# Shaping a nanobody against an LTD domain

A phenylalanine, the only aromatic residue in the site, marked the patch we will be looking at. It sat on a strand of an LTD domain-containing protein from Paracoccaceae, in a site that also took in hydrophobic loop residues and a helical lysine and glutamine.

Here is the target: MATTAYSLVEDWIAQNRYTASGDTDIILSNTGARIVTWSLTDTNAKPQITVKQGHPVLPFQSRAMRLKDGERIWLAGENATASLGV

And here is the starting nanobody: QVQLVESGGGVVQPGRSLRLSCAASGFTDDFYIMGWYRQAPGKQRELVASIDIDNGETNYADSVKGRFTISRDNSKNTMYLQMNSLKPEDTAVYYCARMGIDPDSYEWVSAYWGQGTQVTVSS

The two are predicted to dock like this:
């Protein structure tokens, strides 16, 4: 299992996007005291919702999910931190 | 101006109970999630229990299921954590946290934290 750390910002940016290669199980962890939000897209175009409208991962929580081949997960949150285990 | 004040911590023997309270004041949001977190020395802070104030949905860490109960009063300004069958491994600083949602835009707002209350379980 590979783990990637992210230092997040209040915007959907490519630096904080992961693209699944094949159907992929992930663990998304909020490693800090700020709220992390995430959103999924099928392309490299950023999500149409604001960062604060994304799905939340509460402070110090983790969530398991499965990404379909080619799905992008975008991570955001002002001064937030996260890790993604693949 | 906004405030979260924890109370109810203390030193107790294993098997005993404590009830923690978290009083919130100065908040203007109507929809939020409240949570109890704990941090033992040398360990990462972890979520113990949470409650969605709008729909009453609760979540618990596996280590406390069946022993701890999160609840709120009718005013929704005070959250409680009833901690039964306490074990030495429950020793930690317990923090109250509040994560608000703007009901018109469904945007998450900043998390707010209390200063913590110490719970020590020892013989």
């Amino acid at each position: 299992m590979a783990t990637t750390a992210y230092s997040l910002v209040e915007d959907w940016i490519a630096q904080n996007r992961y693209t699944a290669s094949g159907d992929t199980d992930i663990i998304l962890s909020n490693t800090g005291a700020r709220i992390v939000t995430w959103s999924l897209t099928d392309t490299n175009a950023k999500p149409q919702i604001t960062v604060k409208q994304g799905h939340p991962v509460l402070p110090f929580q983790s969530r398991a999910m499965r990404l379909k081949d080619g799905e992008r997960i975008w991570l955001a949150g002002e001064n937030a931190t996260a890790s993604l285990g693949v | 101006q906004v405030q979260l004040v924890e109370s109810g911590g203390g030193v107790v023997q294993p098997g005993r109970s404590l009830r923690l309270s978290c009083a919130a004041s100065g908040f203007t949001d109507d929809f939020y999630i409240m949570g109890w977190y704990r941090q033992a020395p040398g360990k990462q802070r972890e979520l113990v229990a949470s409650i969605d104030i709008d729909n009453g949905e609760t979540n618990y860490a596996d280590s406390v299921k069946g022993r701890f109960t999160i609840s709120r009063d009718n005013s929704k300004n005070t959250m409680y954590l009833q901690m039964n069958s306490l074990k030495p491994e429950d020793t930690a600083v317990y923090y109250c946290a509040r994560m608000g949602i703007d009901p018109d835009s469904y945007e998450w707002v900043s998390a707010y934290w209390g200063q913590g209350t110490q719970v020590t379980v020892s013989s």

Every structure and binding outcome here was predicted from models of the pair, and none was measured. Numbering runs sequentially along each chain, with no antibody scheme.

At the start, the binder's framework residues Tyr37, Arg45 and Trp113 gathered around that phenylalanine, target Phe60, while CDR3 reached from target Ile35 across to Lys52 and Gln53. Each design was made by mutating the best binder so far, which I'll call the current lead.

## Y106W

We begin in CDR3 with Y106W, which left predicted affinity about the same. Tyrosine only grazed target Lys52 and Gln53, and tryptophan did likewise, so the larger ring apparently had little to work with. The starting nanobody remained the current lead.

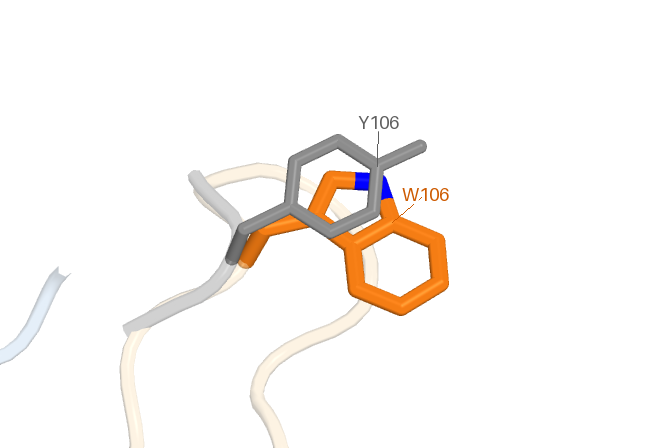
Y106W, with the old side chain gray and the new one orange; target residues, blue in these close-ups, are too distant to appear here. Throughout, dashed lines are the polar contacts of just the one model drawn; only those that persist from model to model count as bonds in the text.

## W108M

With W108M, also in CDR3, predicted affinity was far lower. Trp108 had rested against target Ile35 and Pro56 while its backbone hydrogen-bonded to that of Lys52. The methionine variant could not be placed reliably, perhaps because a flexible chain cannot stand in for a broad, rigid ring.

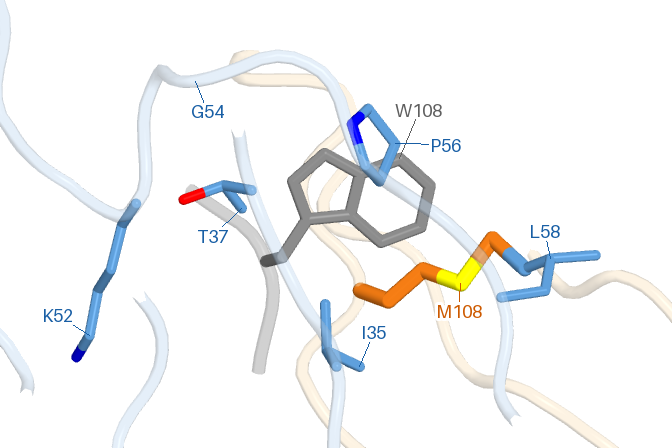
W108M among target residues including Ile35, Lys52 and Pro56.

## S110G

The CDR3 mutation S110G gave higher predicted affinity. Serine had made no lasting contact, and glycine just brushed target Ile35. Removing the side chain may have let the loop settle closer to this hydrophobic surface. This design became the current lead.

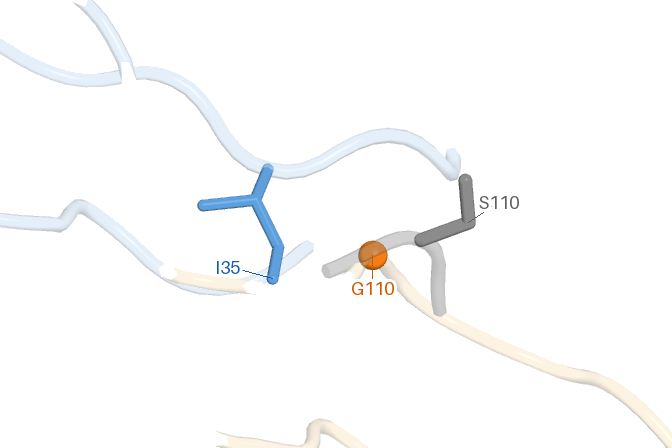
S110G beside target Ile35.

## S105L and G110L

Pairing S105L with G110L sent predicted affinity far lower. Binder Ser105 had hydrogen-bonded through its backbone to target Gln53, and Gly110 had lain near target Ile35, but the variant yielded no trustworthy complex. Leucine might crowd position 110, though we cannot separate the two mutations. Neither was kept.

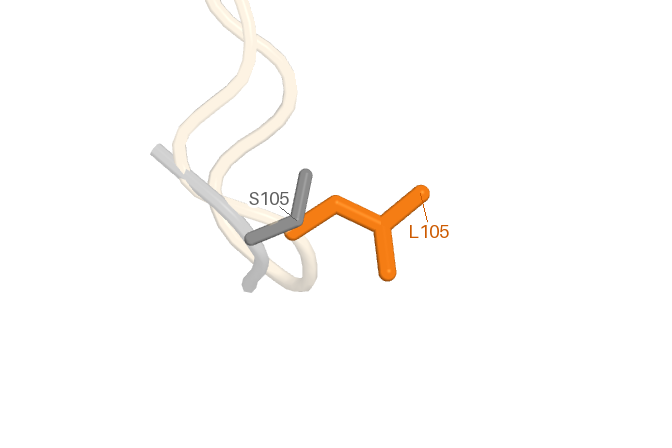
S105L, with no target residue near enough to draw.

## W108D

Predicted affinity was much lower with W108D. In the current lead, Trp108 covered target Leu58 as well as Ile35 and Pro56; with aspartate, the binder's placement was uncertain. A short, charged side chain is probably a poor partner for those nonpolar residues.

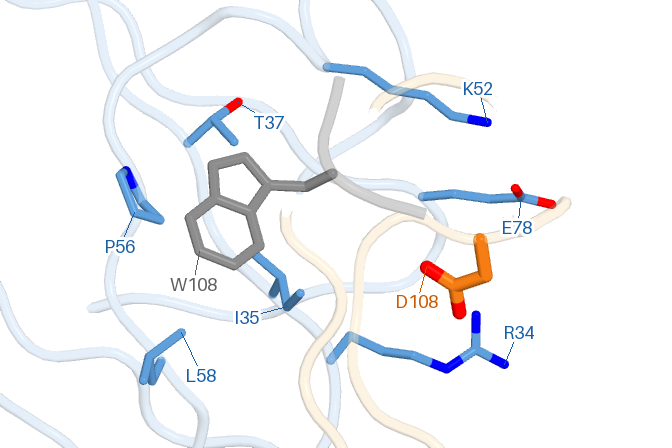
W108D laid onto the earlier design's pose, near target Ile35, Pro56 and Leu58.

## I53S and P103S

Next came I53S in CDR2 and P103S in CDR3, and together they raised predicted affinity. Neither position touched the target steadily before or after, so the contacts don't explain the gain, and neither mutation can take the credit alone. Both were carried forward.

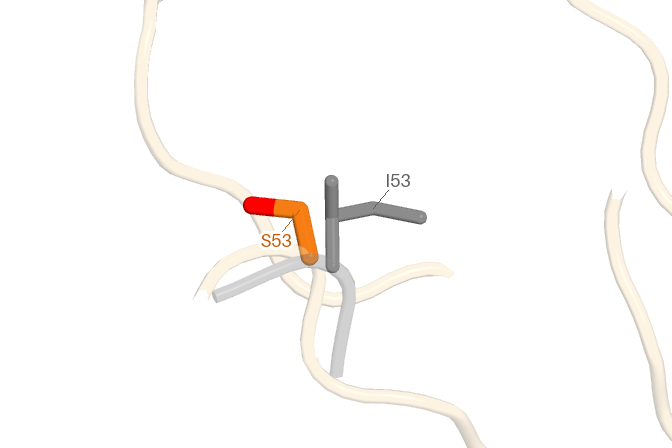
I53S, with no target residue within drawing distance.

## S105N

S105N moved predicted affinity higher and joined the current lead. Asparagine kept the backbone hydrogen bond that serine had made to target Gln53. With the contact unchanged, an effect on the shape of CDR3 is only a guess, although asparagine is often at home in turns.

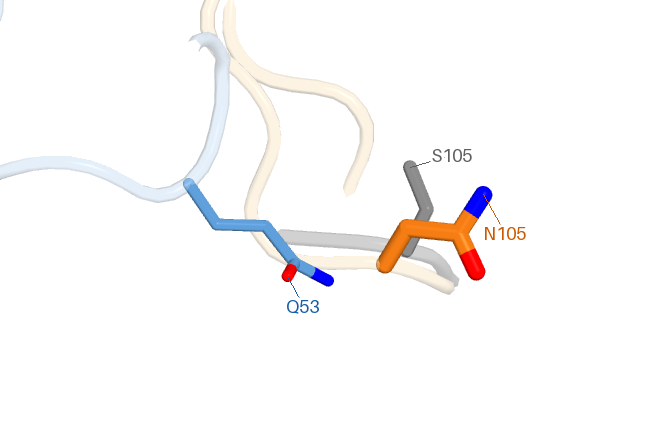
S105N next to target Gln53.

## E107R

Reversing a CDR3 charge with E107R made predicted affinity far lower. Glutamate had hydrogen-bonded to target Thr50 and lain against Lys52 and Gln53, whereas arginine kept only the Lys52 contact. The lost interactions probably mattered, and a positive charge beside lysine may have added to the cost. Glu107 stayed.

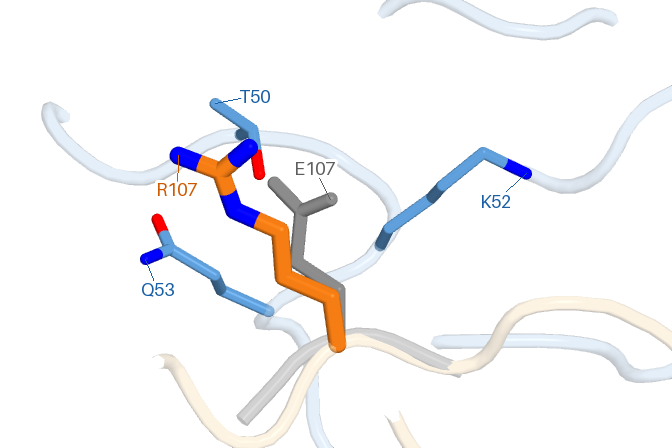
E107R with target Thr50, Lys52 and Gln53.

## M99V

At the base of CDR3, M99V lowered predicted affinity sharply. Methionine had spanned target Ile35, Leu58 and Pro59, and the shorter valine missed Pro59. Binder Trp108 also lost target Leu58, while gaining a hydrogen bond to the backbone of target Gly54. That bond apparently could not repay the lost packing, and Met99 was retained.

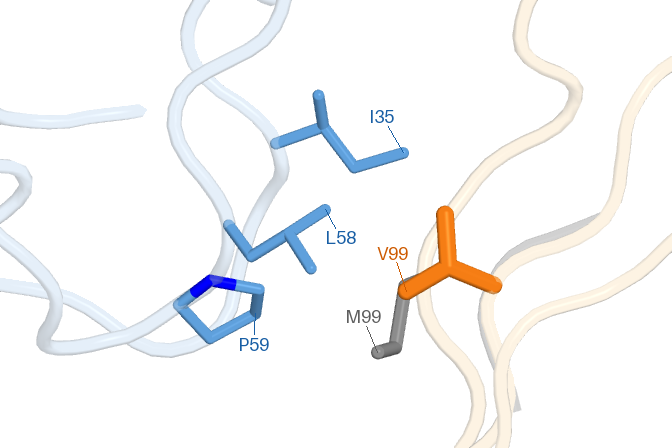
M99V with target Ile35, Leu58 and Pro59.

## Y106W and W108F

The aromatic swaps Y106W and W108F together gave far lower predicted affinity. Phe108 still met target Ile35 and Pro56 but lost Leu58 and the backbone bond to Lys52. Binder Asn105 lost its bond to target Gln53, and Trp106 merely skimmed target Lys52. Since Y106W alone had been neutral in the starting nanobody, W108F was the likelier cause. Both were dropped.

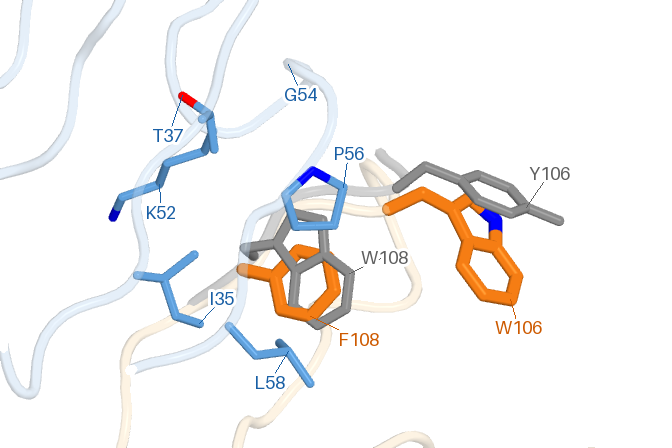
W108F and Y106W, with target residues including Ile35, Lys52, Pro56 and Leu58.

## E107D

E107D preserved the charge, and predicted affinity was far lower. Like arginine, aspartate touched target Lys52 but lost Gln53 and the hydrogen bond to Thr50. Put those designs side by side, and the inference is that glutamate's reach mattered, since negative charge alone was not enough.

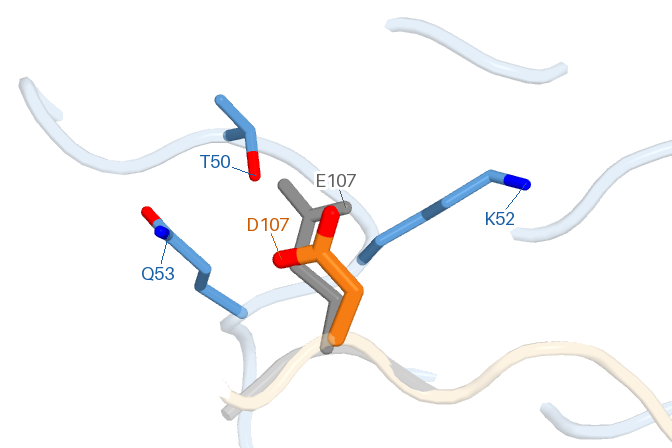
E107D with target Thr50, Lys52 and Gln53.

## W108L

A large fall in predicted affinity followed W108L. Where tryptophan had covered target Ile35, Pro56 and Leu58, leucine produced no dependable arrangement to inspect. Simply being hydrophobic seemed insufficient at this position.

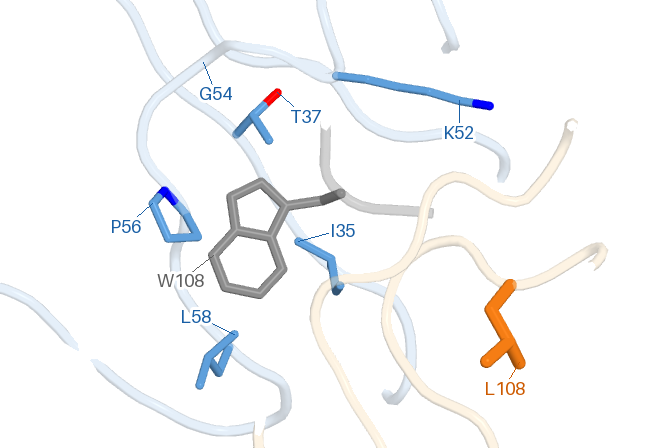
W108L laid onto the earlier design's pose, near target Ile35, Pro56 and Leu58.

## M99I

For M99I, predicted affinity came out much lower. Isoleucine held on to target Ile35 but gave up Leu58 and Pro59, and binder Trp108 again traded target Leu58 for a bond to the Gly54 backbone. Isoleucine and valine both branch close to the main chain, which suggests that methionine's long, unbranched shape suited this spot.

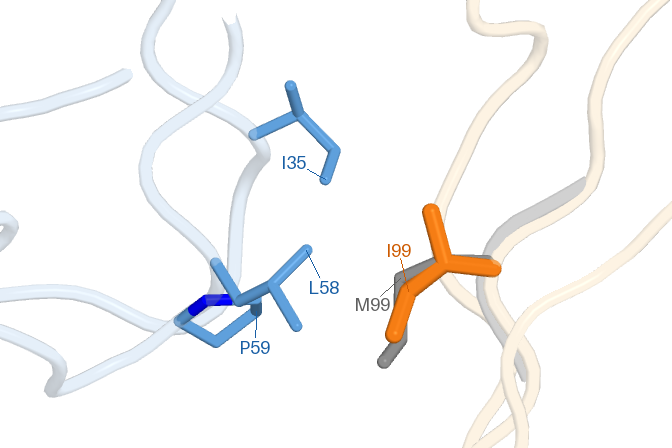
M99I with target Ile35, Leu58 and Pro59.

## V109L

Predicted affinity was higher with V109L, and this design became the current lead. Neither residue made steady contact with the target, so the interface offered no direct explanation. An influence on the neighbouring Trp108 in CDR3 is possible but speculative.

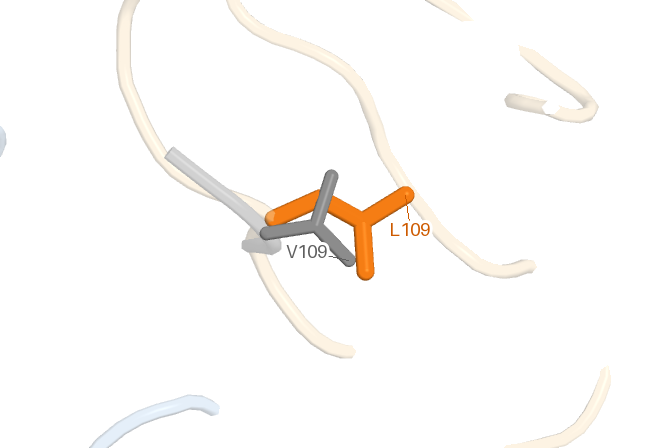
V109L, with no target residue close enough to show.

## N105Y and W108T

Combining N105Y and W108T left predicted affinity far lower. Tyr105 lost the backbone bond to target Gln53. Thr108 kept its backbone bond to target Lys52 but none of the packing against Ile35, Pro56 and Leu58. Either loss could have contributed, and the current lead stood.

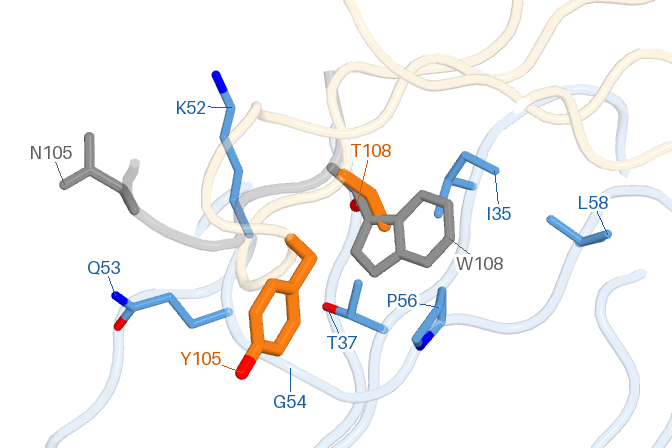
W108T and N105Y, with target residues including Ile35, Lys52, Gln53 and Pro56.

## M99W and W108D

M99W with W108D also had far lower predicted affinity. Both original residues had leaned on target Ile35 and Leu58, and the variant had no credible docked position. W108D had already been damaging alone, so we learned little about tryptophan at 99.

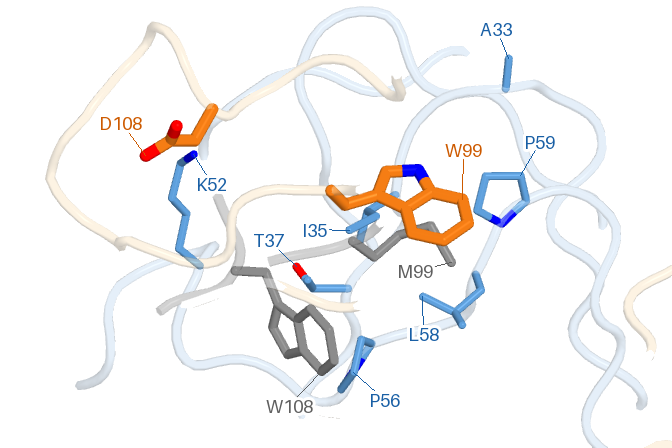
M99W and W108D, with target residues including Ile35, Pro56, Leu58 and Pro59.

## W108V

W108V pushed predicted affinity far lower. Valine retained target Ile35 and the backbone bond to Lys52 but fell short of Pro56 and Leu58. Binder Ala111 picked up target Ile35, while binder Glu107 lost its bond to target Thr50. The smaller side chain seemed to disturb other parts of the loop too, and it was not kept.

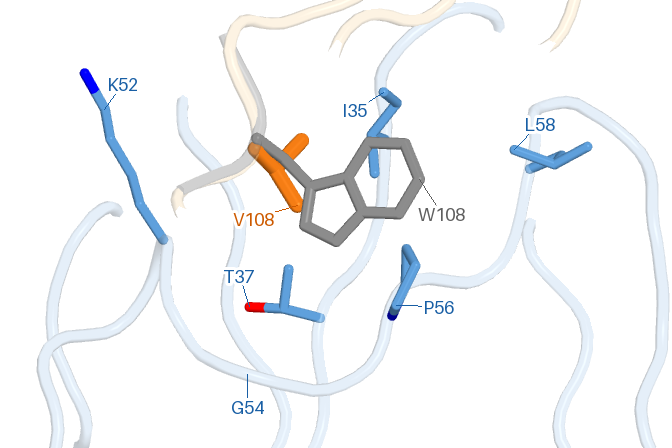
W108V among target residues including Ile35, Lys52, Pro56 and Leu58.

## What the predictions favored

The best design overall was the one made with V109L. It carried I53S, P103S, S105N, V109L and S110G, its interface was modelled with confidence, and its predicted affinity was far higher than the starting nanobody's.

Here is its sequence: QVQLVESGGGVVQPGRSLRLSCAASGFTDDFYIMGWYRQAPGKQRELVASIDSDNGETNYADSVKGRFTISRDNSKNTMYLQMNSLKPEDTAVYYCARMGIDSDNYEWLGAYWGQGTQVTVSS

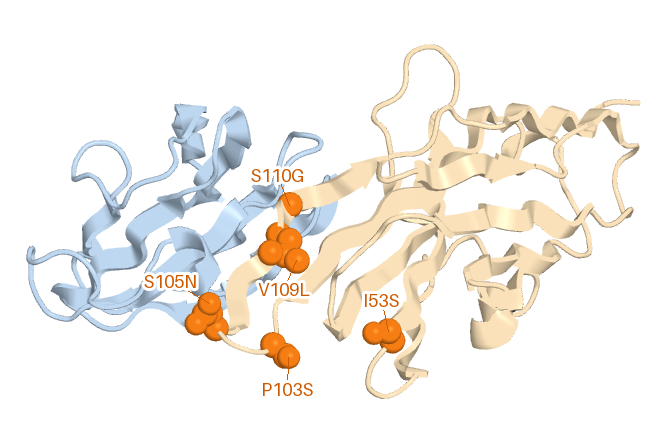
The whole final complex, with the target pale blue, the binder pale orange and side chains that differ from the start as orange spheres.

So what did this target want? The predictions favored tryptophan at binder position 108, spread over target Ile35, Pro56 and Leu58 with its backbone paired to Lys52. They favored a long, unbranched methionine at 99, reaching target Pro59, and a glutamate at 107, long enough to hydrogen-bond to target Thr50.

Around target Phe60 sat binder Tyr37, Gln44, Arg45 and Trp113, with Tyr37 and Trp113 also hydrogen-bonding to the target backbone at Pro59 and Ala33, respectively. Binder Ile33 met target Leu58, and binder Leu47 met target Gln61. None of these positions was varied, so their preferences remained untested.

The predicted gains came from the margins: asparagine at 105, leucine at 109, glycine at 110, and the serines at 53 and 103 taken together. The changes to avoid were a smaller side chain at 108, early branching at 99, a shortened or positive side chain at 107, and paired leucines at 105 and 110. For this site, the predictions favored keeping Met99, Glu107 and Trp108 intact and adjusting the loop around them.